User: A binder for the putative gamma DNA binding protein G5P faces strands and loops where oily side chains lie among polar and charged ones. How can it displace water there without leaving polar groups unpaired?

The target sequence: MNLQNGTYIKGEIRGVKTREVVKRDTGEHFQFYYVVVEDDPVRDKKDIQLSRDAVNAGLYGKLQGLVGRVALIPAYVNSKNNYLSWHYSGVDLPMLTDRPQAQEKAS

The starting minibinder, 71 residues long: SNLPIAMLEIILIDKKTGTVASTLEIIVAIHVNGKGETPEAVGEKLLKLFQNAKQFKNYELKVRIEDLDEQ

In silico complex, binder last:
């Protein structure tokens, strides 16, 4: 399977999480969704933000089902107020790069 | 099967000591349809973004590109 052009983080999917944020200027409440990916034993986990379209397509729950899998996570860097954040590209599942973990249950 | 063509290493050098403190690894996929940016262009853009970020103000940053082949 061919990857689309772009940037990817290779890592293990460690979980999903949500975060509620209240905008300081307006008082509006927003809920943000993330996939948590660990890309190297010496690095901290990365929270990669899912778009609203990805959440609406069910990606959050699908990624939760992939916890423990190693994948190429389509992601790009955004800069806001001179802080970098990672954002999930698109709405599709990431490309898995390991063998399925379910095979160990059968042995 | 073939994996993405290049890995970008963003190397963080502690400004005080001049030694490497950490390396960030990013994979860049380049497809035959030719629409994507080159690894060099992606590396230049990322380096500029990282160098301007408060998260990395105490580091000098360099980028290294490694071509990847899947056997």
């Amino acid at each position: 399977m061919n990857l689309q052009n772009g940037t990817y983080i290779k890592g293990e999917i460690r979980g999903v999480k949500t975060r509620e944020v209240v905008k300081r200027d307006t008082g509006e409440h927003f809920q943000f969704y993330y996939v948590v990916v660990e890309d190297d034993p010496v690095r901290d986990k990365k929270d990669i933000q899912l778009s609203r379209d990805a959440v609406n397509a069910g990606l959050y729950g699908k990624l939760q089902g992939l916890v423990g899998r190693v994948a190429l996570i389509p992601a790009y860097v955004n800069s806001k107020n001179n802080y970098l954040s990672w954002h999930y590209s698109g709405v599709d599942l990431p490309m898995l790069t390991d063998r399925p973990q379910a095979q160990e249950k059968a042995s | 099967s073939n994996l993405p063509i290049a890995m970008l290493e963003i190397i963080l050098i502690d400004k005080k000591t001049g030694t490497v403190a950490s390396t960030l690894e990013i994979i860049v996929a380049i497809h035959v349809n030719g629409k994507g940016e080159t690894p060099e262009a992606v590396g230049e853009k990322l380096l500029k973004l990282f160098q301007n970020a408060k998260q990395f103000k105490n580091y000098e940053l360099k980028v290294r590109i490694e071509d990847l082949d899947e056997q």

Advisor: In general, by matching nonpolar surfaces closely and giving buried polar groups new partners. The starting design has no reliably predicted placement on the target, so its contacts are unknown. All structures and binding outcomes here are computed, and none has been measured.

User: What is the expected effect on binding of T23R with I26D, both in the binder's second strand?

Advisor: Essentially none is expected, so the starting design stays. The variant puts two charges on the strand and still cannot be placed with confidence, which leaves no contacts to interpret.

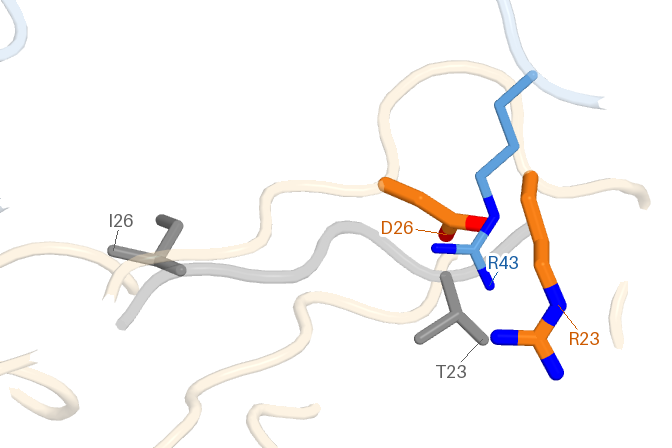
I26D and T23R with the old binder laid onto the new pose, showing old side chains in gray, new ones in orange and target R43 in blue. The close-ups each come from a single predicted structure, whose polar contacts are dashed; the text goes by what most predictions agree on, which may be fewer bonds.

User: Would you expect N33H, in a binder loop, and F50E, in its first helix, to loosen its hold?

Advisor: Yes, the predicted hold loosens, and both are dropped. Neither design has a dependable pose. Trading an aromatic ring for a charge may remove useful nonpolar surface, but the two substitutions cannot be judged separately.

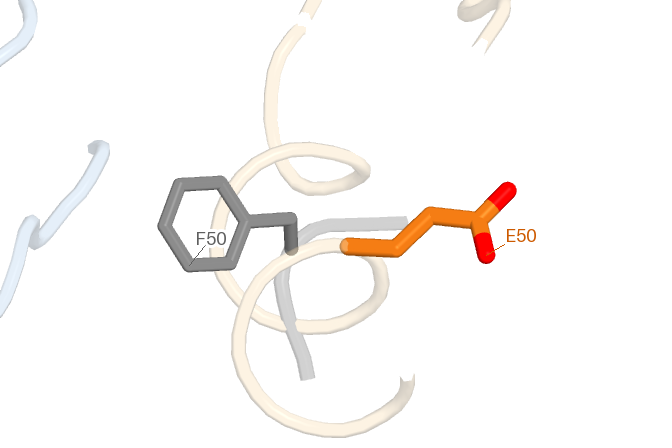
F50E with the old binder laid onto the new pose and no target residue near enough to draw.

User: Would I30V, in a binder loop with no known contacts, make binding weaker or stronger?

Advisor: Stronger, the prediction says, and this becomes the best design so far. The binder now takes a definite position, with V30 just grazing target N5. So faint a contact hardly explains the gain, though losing a methyl group may let the neighboring strand settle against the target.

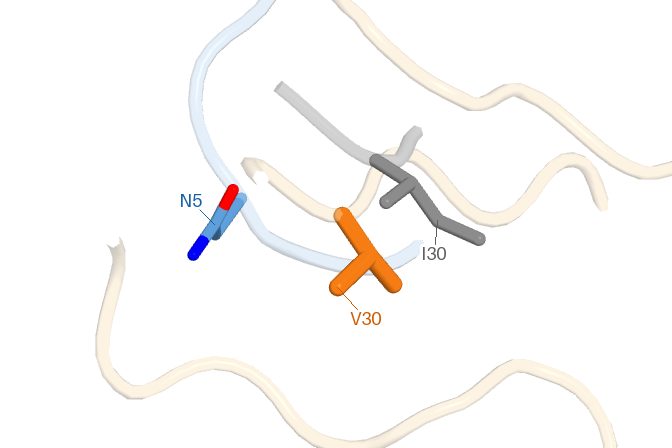
I30V beside target N5.

User: Evaluate I27V with N52R. Binder I27, in the second strand, rests against target Y8 and shares a backbone hydrogen bond with it, while N52, in the helix, brushes target N82.

Advisor: There is no discernible effect on predicted affinity, and neither is kept. V27 retains the bond to Y8 but packs against target L72 instead, and R52 still only brushes N82. Pairing between backbones probably tolerates either of these strand-friendly, branched side chains.

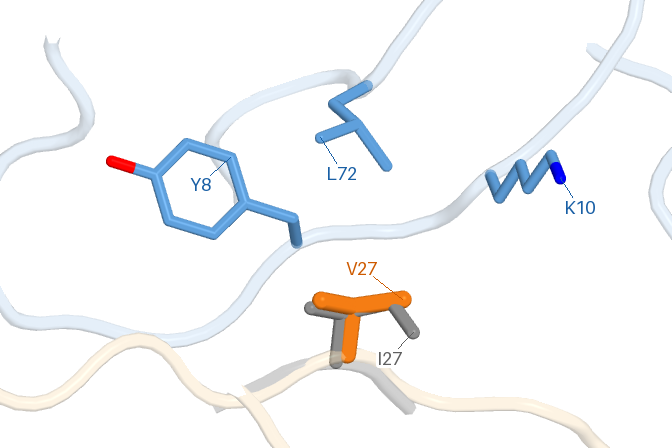
I27V with target Y8, K10 and L72.

User: Binder F50 lies against target V77 and L84. What should F50L alone do to binding?

Advisor: It is expected to diminish binding, so F50 stays. The variant loses its reliable pose. Leucine is also hydrophobic, which suggests that this patch needs the reach or flat face of the ring as well as its oiliness.

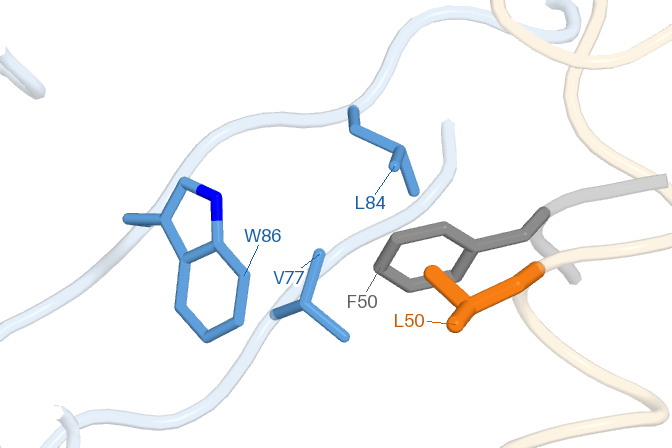
F50L with target V77, L84 and W86.

User: Would I27M with F50M loosen the hold? The old residues contact target Y8 and the V77 and L84 patch, respectively.

Advisor: Yes, the modelled hold loosens, and the pair is set aside. No trustworthy pose remains. Flexible methionine may be a poor stand-in for the ring, in keeping with F50L, although I27M could share the blame.

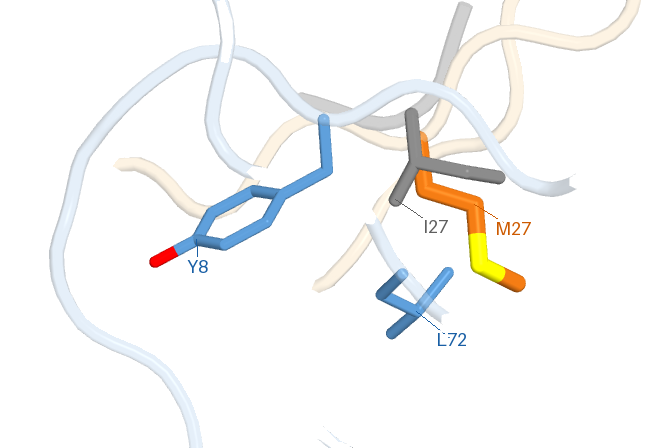
I27M with target Y8 and L72.

User: Is binding weaker or stronger with T23R and K57Y? Binder T23 skims target V42, and loop residue K57 has no consistent target contact.

Advisor: It is predicted to be stronger, and both join I30V in the best design so far. R23 lightly touches target D39 and V42, Y57 finds no steady partner, and binder H31 loses a hydrogen bond to the backbone of target L3. Attraction between arginine and D39 is a plausible reason, but T23R is not isolated here, and it brings no gain in the earlier pairing with I26D.

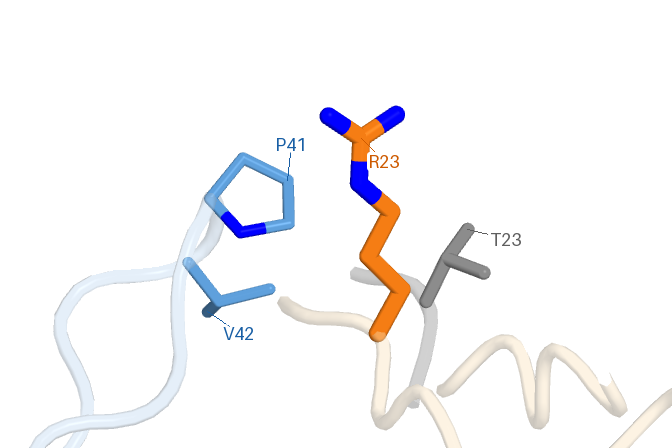
T23R with target P41 and V42.

User: How does L49F affect affinity? This leucine in the binder's helix makes only glancing contact with target S79 and L84.

Advisor: Computed affinity decreases, so L49 remains. With F49 the binder's placement becomes uncertain. A light contact need not mean spare room, and the rigid ring may crowd the place where the helix meets the target.

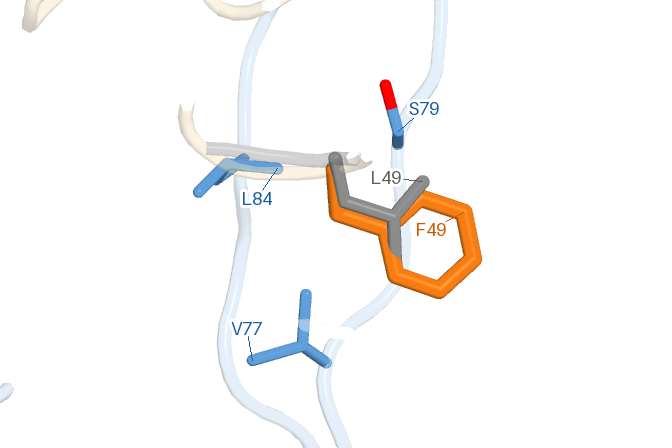
L49F with target V77, S79 and L84.

User: What is expected from V28I with H31E? Binder V28, in the second strand, barely reaches target G6 and T7, and loop residue H31 leans on target N5.

Advisor: They are expected to enhance binding greatly, and both are carried forward. I28 packs against T7, while E31 keeps the packing on N5 and adds a backbone hydrogen bond to it. Elsewhere, binder L3 gains contact with target Q4 and N5, and binder V20 with target V42, while binder E25 leaves target P41. Isoleucine's extra carbon may fill a gap as the new bond secures the loop, but the credit belongs to the pair.

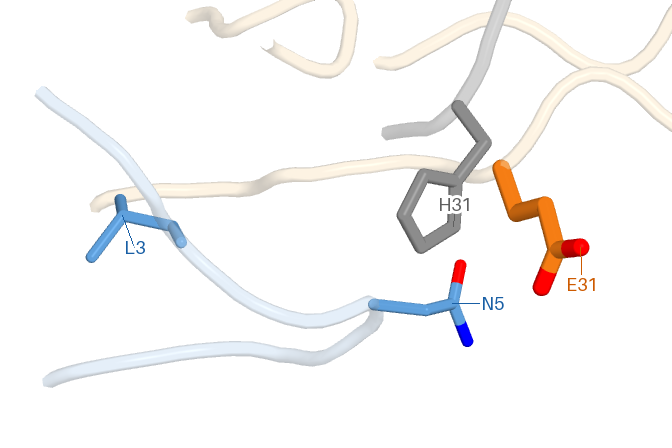
H31E with target L3 and N5.

User: Binder A53, in the loop after the helix, sits against target L84. Would A53I loosen the hold?

Advisor: Yes, the predicted hold loosens sharply, and alanine stays. The variant has no dependable pose. Alanine's methyl group already reaches L84, so a bulky branched side chain probably pushes the surfaces apart.

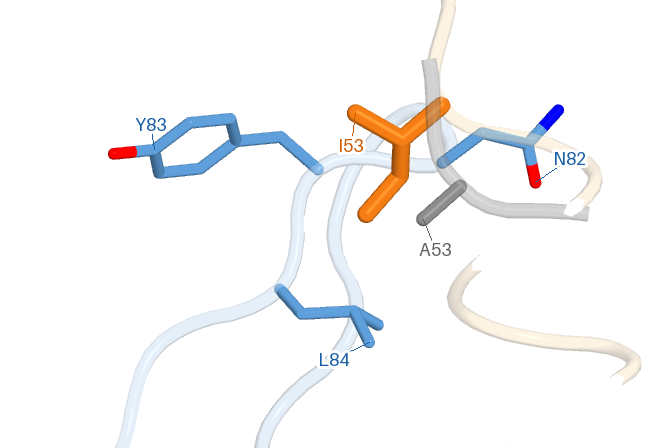
A53I laid onto the earlier design's pose, with target N82, Y83 and L84.

User: Binder loop residue F56 only grazes target L84. Would F56Q bind weaker or stronger than the best design so far?

Advisor: Far weaker, by prediction, so it is discarded. The binder can no longer be placed reliably, which is more than that slight contact would explain. The ring may support the binder's own fold in a way polar glutamine cannot.

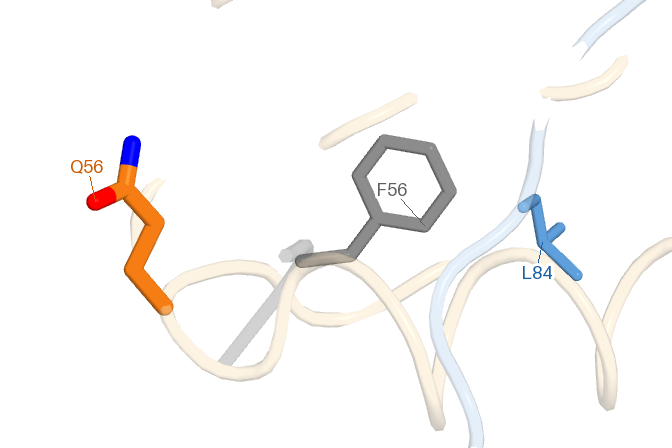
F56Q laid onto the earlier design's pose, with target L84.

User: Evaluate V63M, in the binder's third strand, where valine has no steady contact with the target.

Advisor: Predicted affinity falls steeply, and V63 is retained. M63 has no steady target contact either, yet binder L3 loses its packing on target N5, and binder R23 loses both its packing on target D39 and its backbone hydrogen bond to target K46. The longer side chain may disturb the binder's internal packing and so shift the binding face.

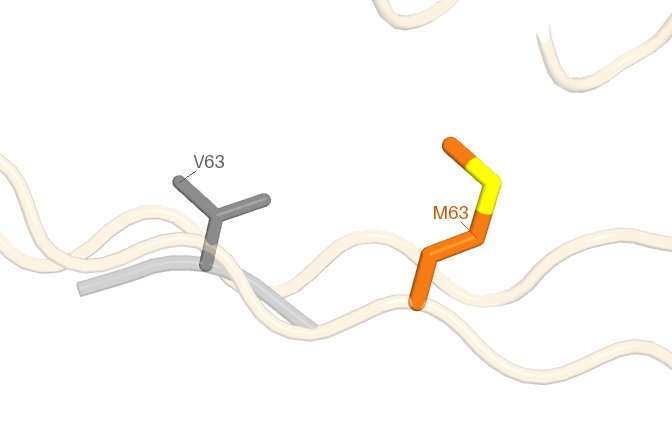
V63M with the old binder laid onto the new pose and no target residue within drawing range.

User: What effect should E70N have? This loop residue near the binder's C-terminus makes no lasting target contact.

Advisor: It is expected to have little or no effect, and it is not adopted. N70 does not engage the target either, so the charge here probably matters little.

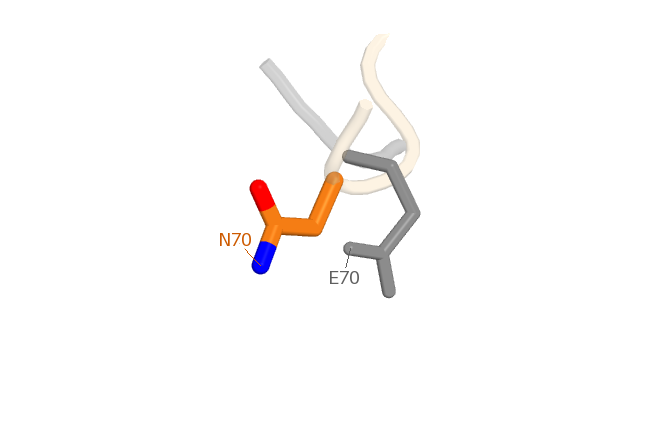
E70N, with no target residue close enough to show.

User: Would F50I with A53I loosen the hold? Binder F50 now lies against target V77, L84 and W86, and A53 against L84.

Advisor: Yes, the modelled hold is much looser, and neither is kept. No reliable pose emerges. A53I causes a large predicted loss alone, so the share due to F50I is unclear, though it removes a ring that leucine also fails to replace.

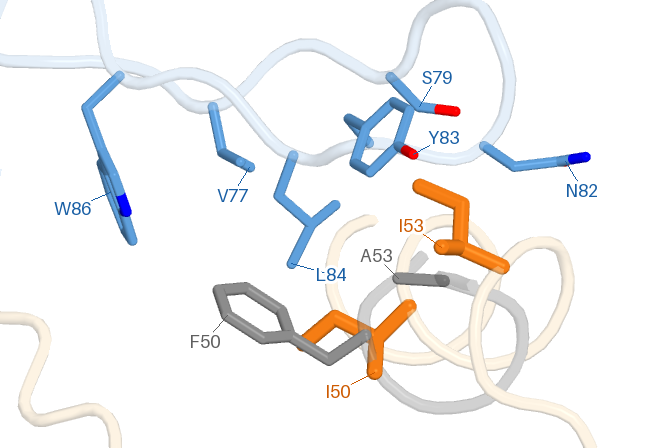
A53I and F50I with target V77, S79, N82, Y83, L84 and W86.

User: Is F56Q with V63M weaker or stronger? Binder F56 brushes target L84, while V63 has no regular partner on the target.

Advisor: Much weaker in the prediction, so the best design so far stands. The pose is too uncertain to give contacts. Each substitution is unfavorable alone, and nothing suggests that one compensates for the other.

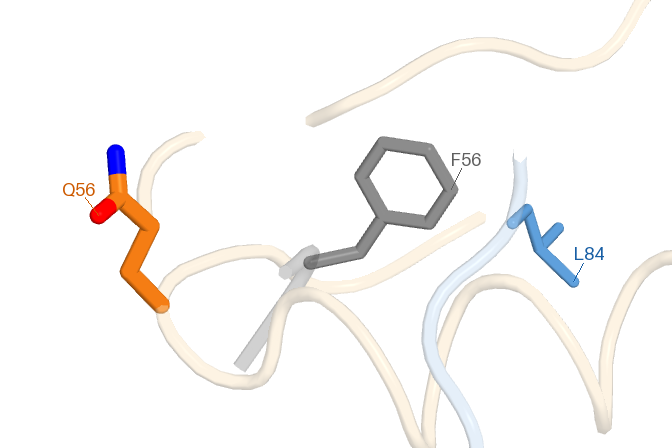
F56Q in the paired variant, laid onto the earlier design's pose, with target L84.

User: How does affinity respond to I5V with F56Q? Binder I5, in the first strand, packs against target M1 and L3, and F56 has its light touch on target L84.

Advisor: Computed affinity drops greatly, and both are rejected. Again the binder has no convincing placement. Valine may reach M1 and L3 less well, but F56Q could account for the loss by itself.

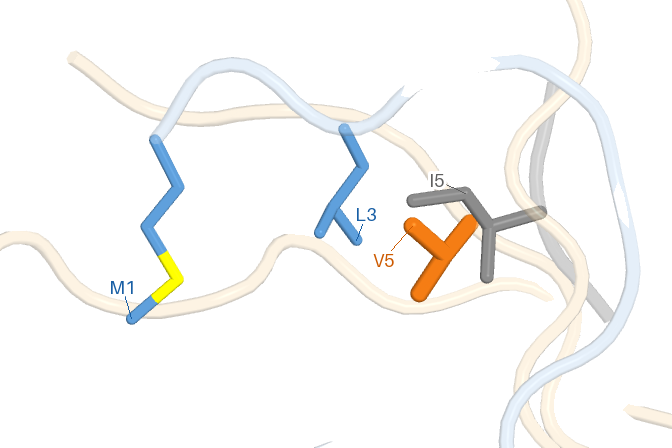
I5V with target M1 and L3.

User: Which design is best overall, and what does this target want from a binder?

Advisor: The best carries T23R, V28I, I30V, H31E and K57Y. It has a confidently modelled interface and is predicted to bind far better than the start.

Its sequence: SNLPIAMLEIILIDKKTGTVASRLEIIIAVEVNGKGETPEAVGEKLLKLFQNAKQFYNYELKVRIEDLDEQ

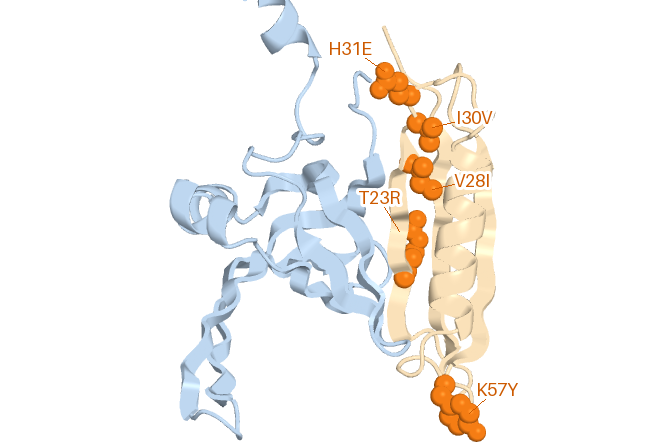
The whole final complex, with the target pale blue, the binder pale orange and side chains that differ from the start as orange spheres.

The predictions favor a binder strand that pairs with the target's backbone, satisfying polar groups as water leaves. Binder E25, I27 and A29 hydrogen bond to target K10, Y8 and G6, respectively. Nonpolar side chains alternate with them: binder L24 meets target I9, K46 and W86, I26 meets W86, and I28 meets T7. At one end, binder R23 forms a salt bridge with target D39, and binder S22 hydrogen bonds to target D44. At the other, valine is preferred to isoleucine at binder position 30, and E31 makes a backbone hydrogen bond to target N5. Binder L3 and I5 cover the target's N-terminal residues. Apart from I30V, the retained substitutions are supported only as pairs.

The predictions also favor a close fit on the target's hydrophobic V77, L84 and W86 patch, with phenylalanine at binder position 50, leucine at 49 and a small alanine at 53. Next to these, binder K54 and Q55 hydrogen bond to the backbone of target N82 and L84. They disfavor added bulk at 49 or 53, loss of the ring at 50 or 56, and methionine at 63. F56 and V63 appear worth preserving despite having little or no target contact, probably because they keep the binding face in shape.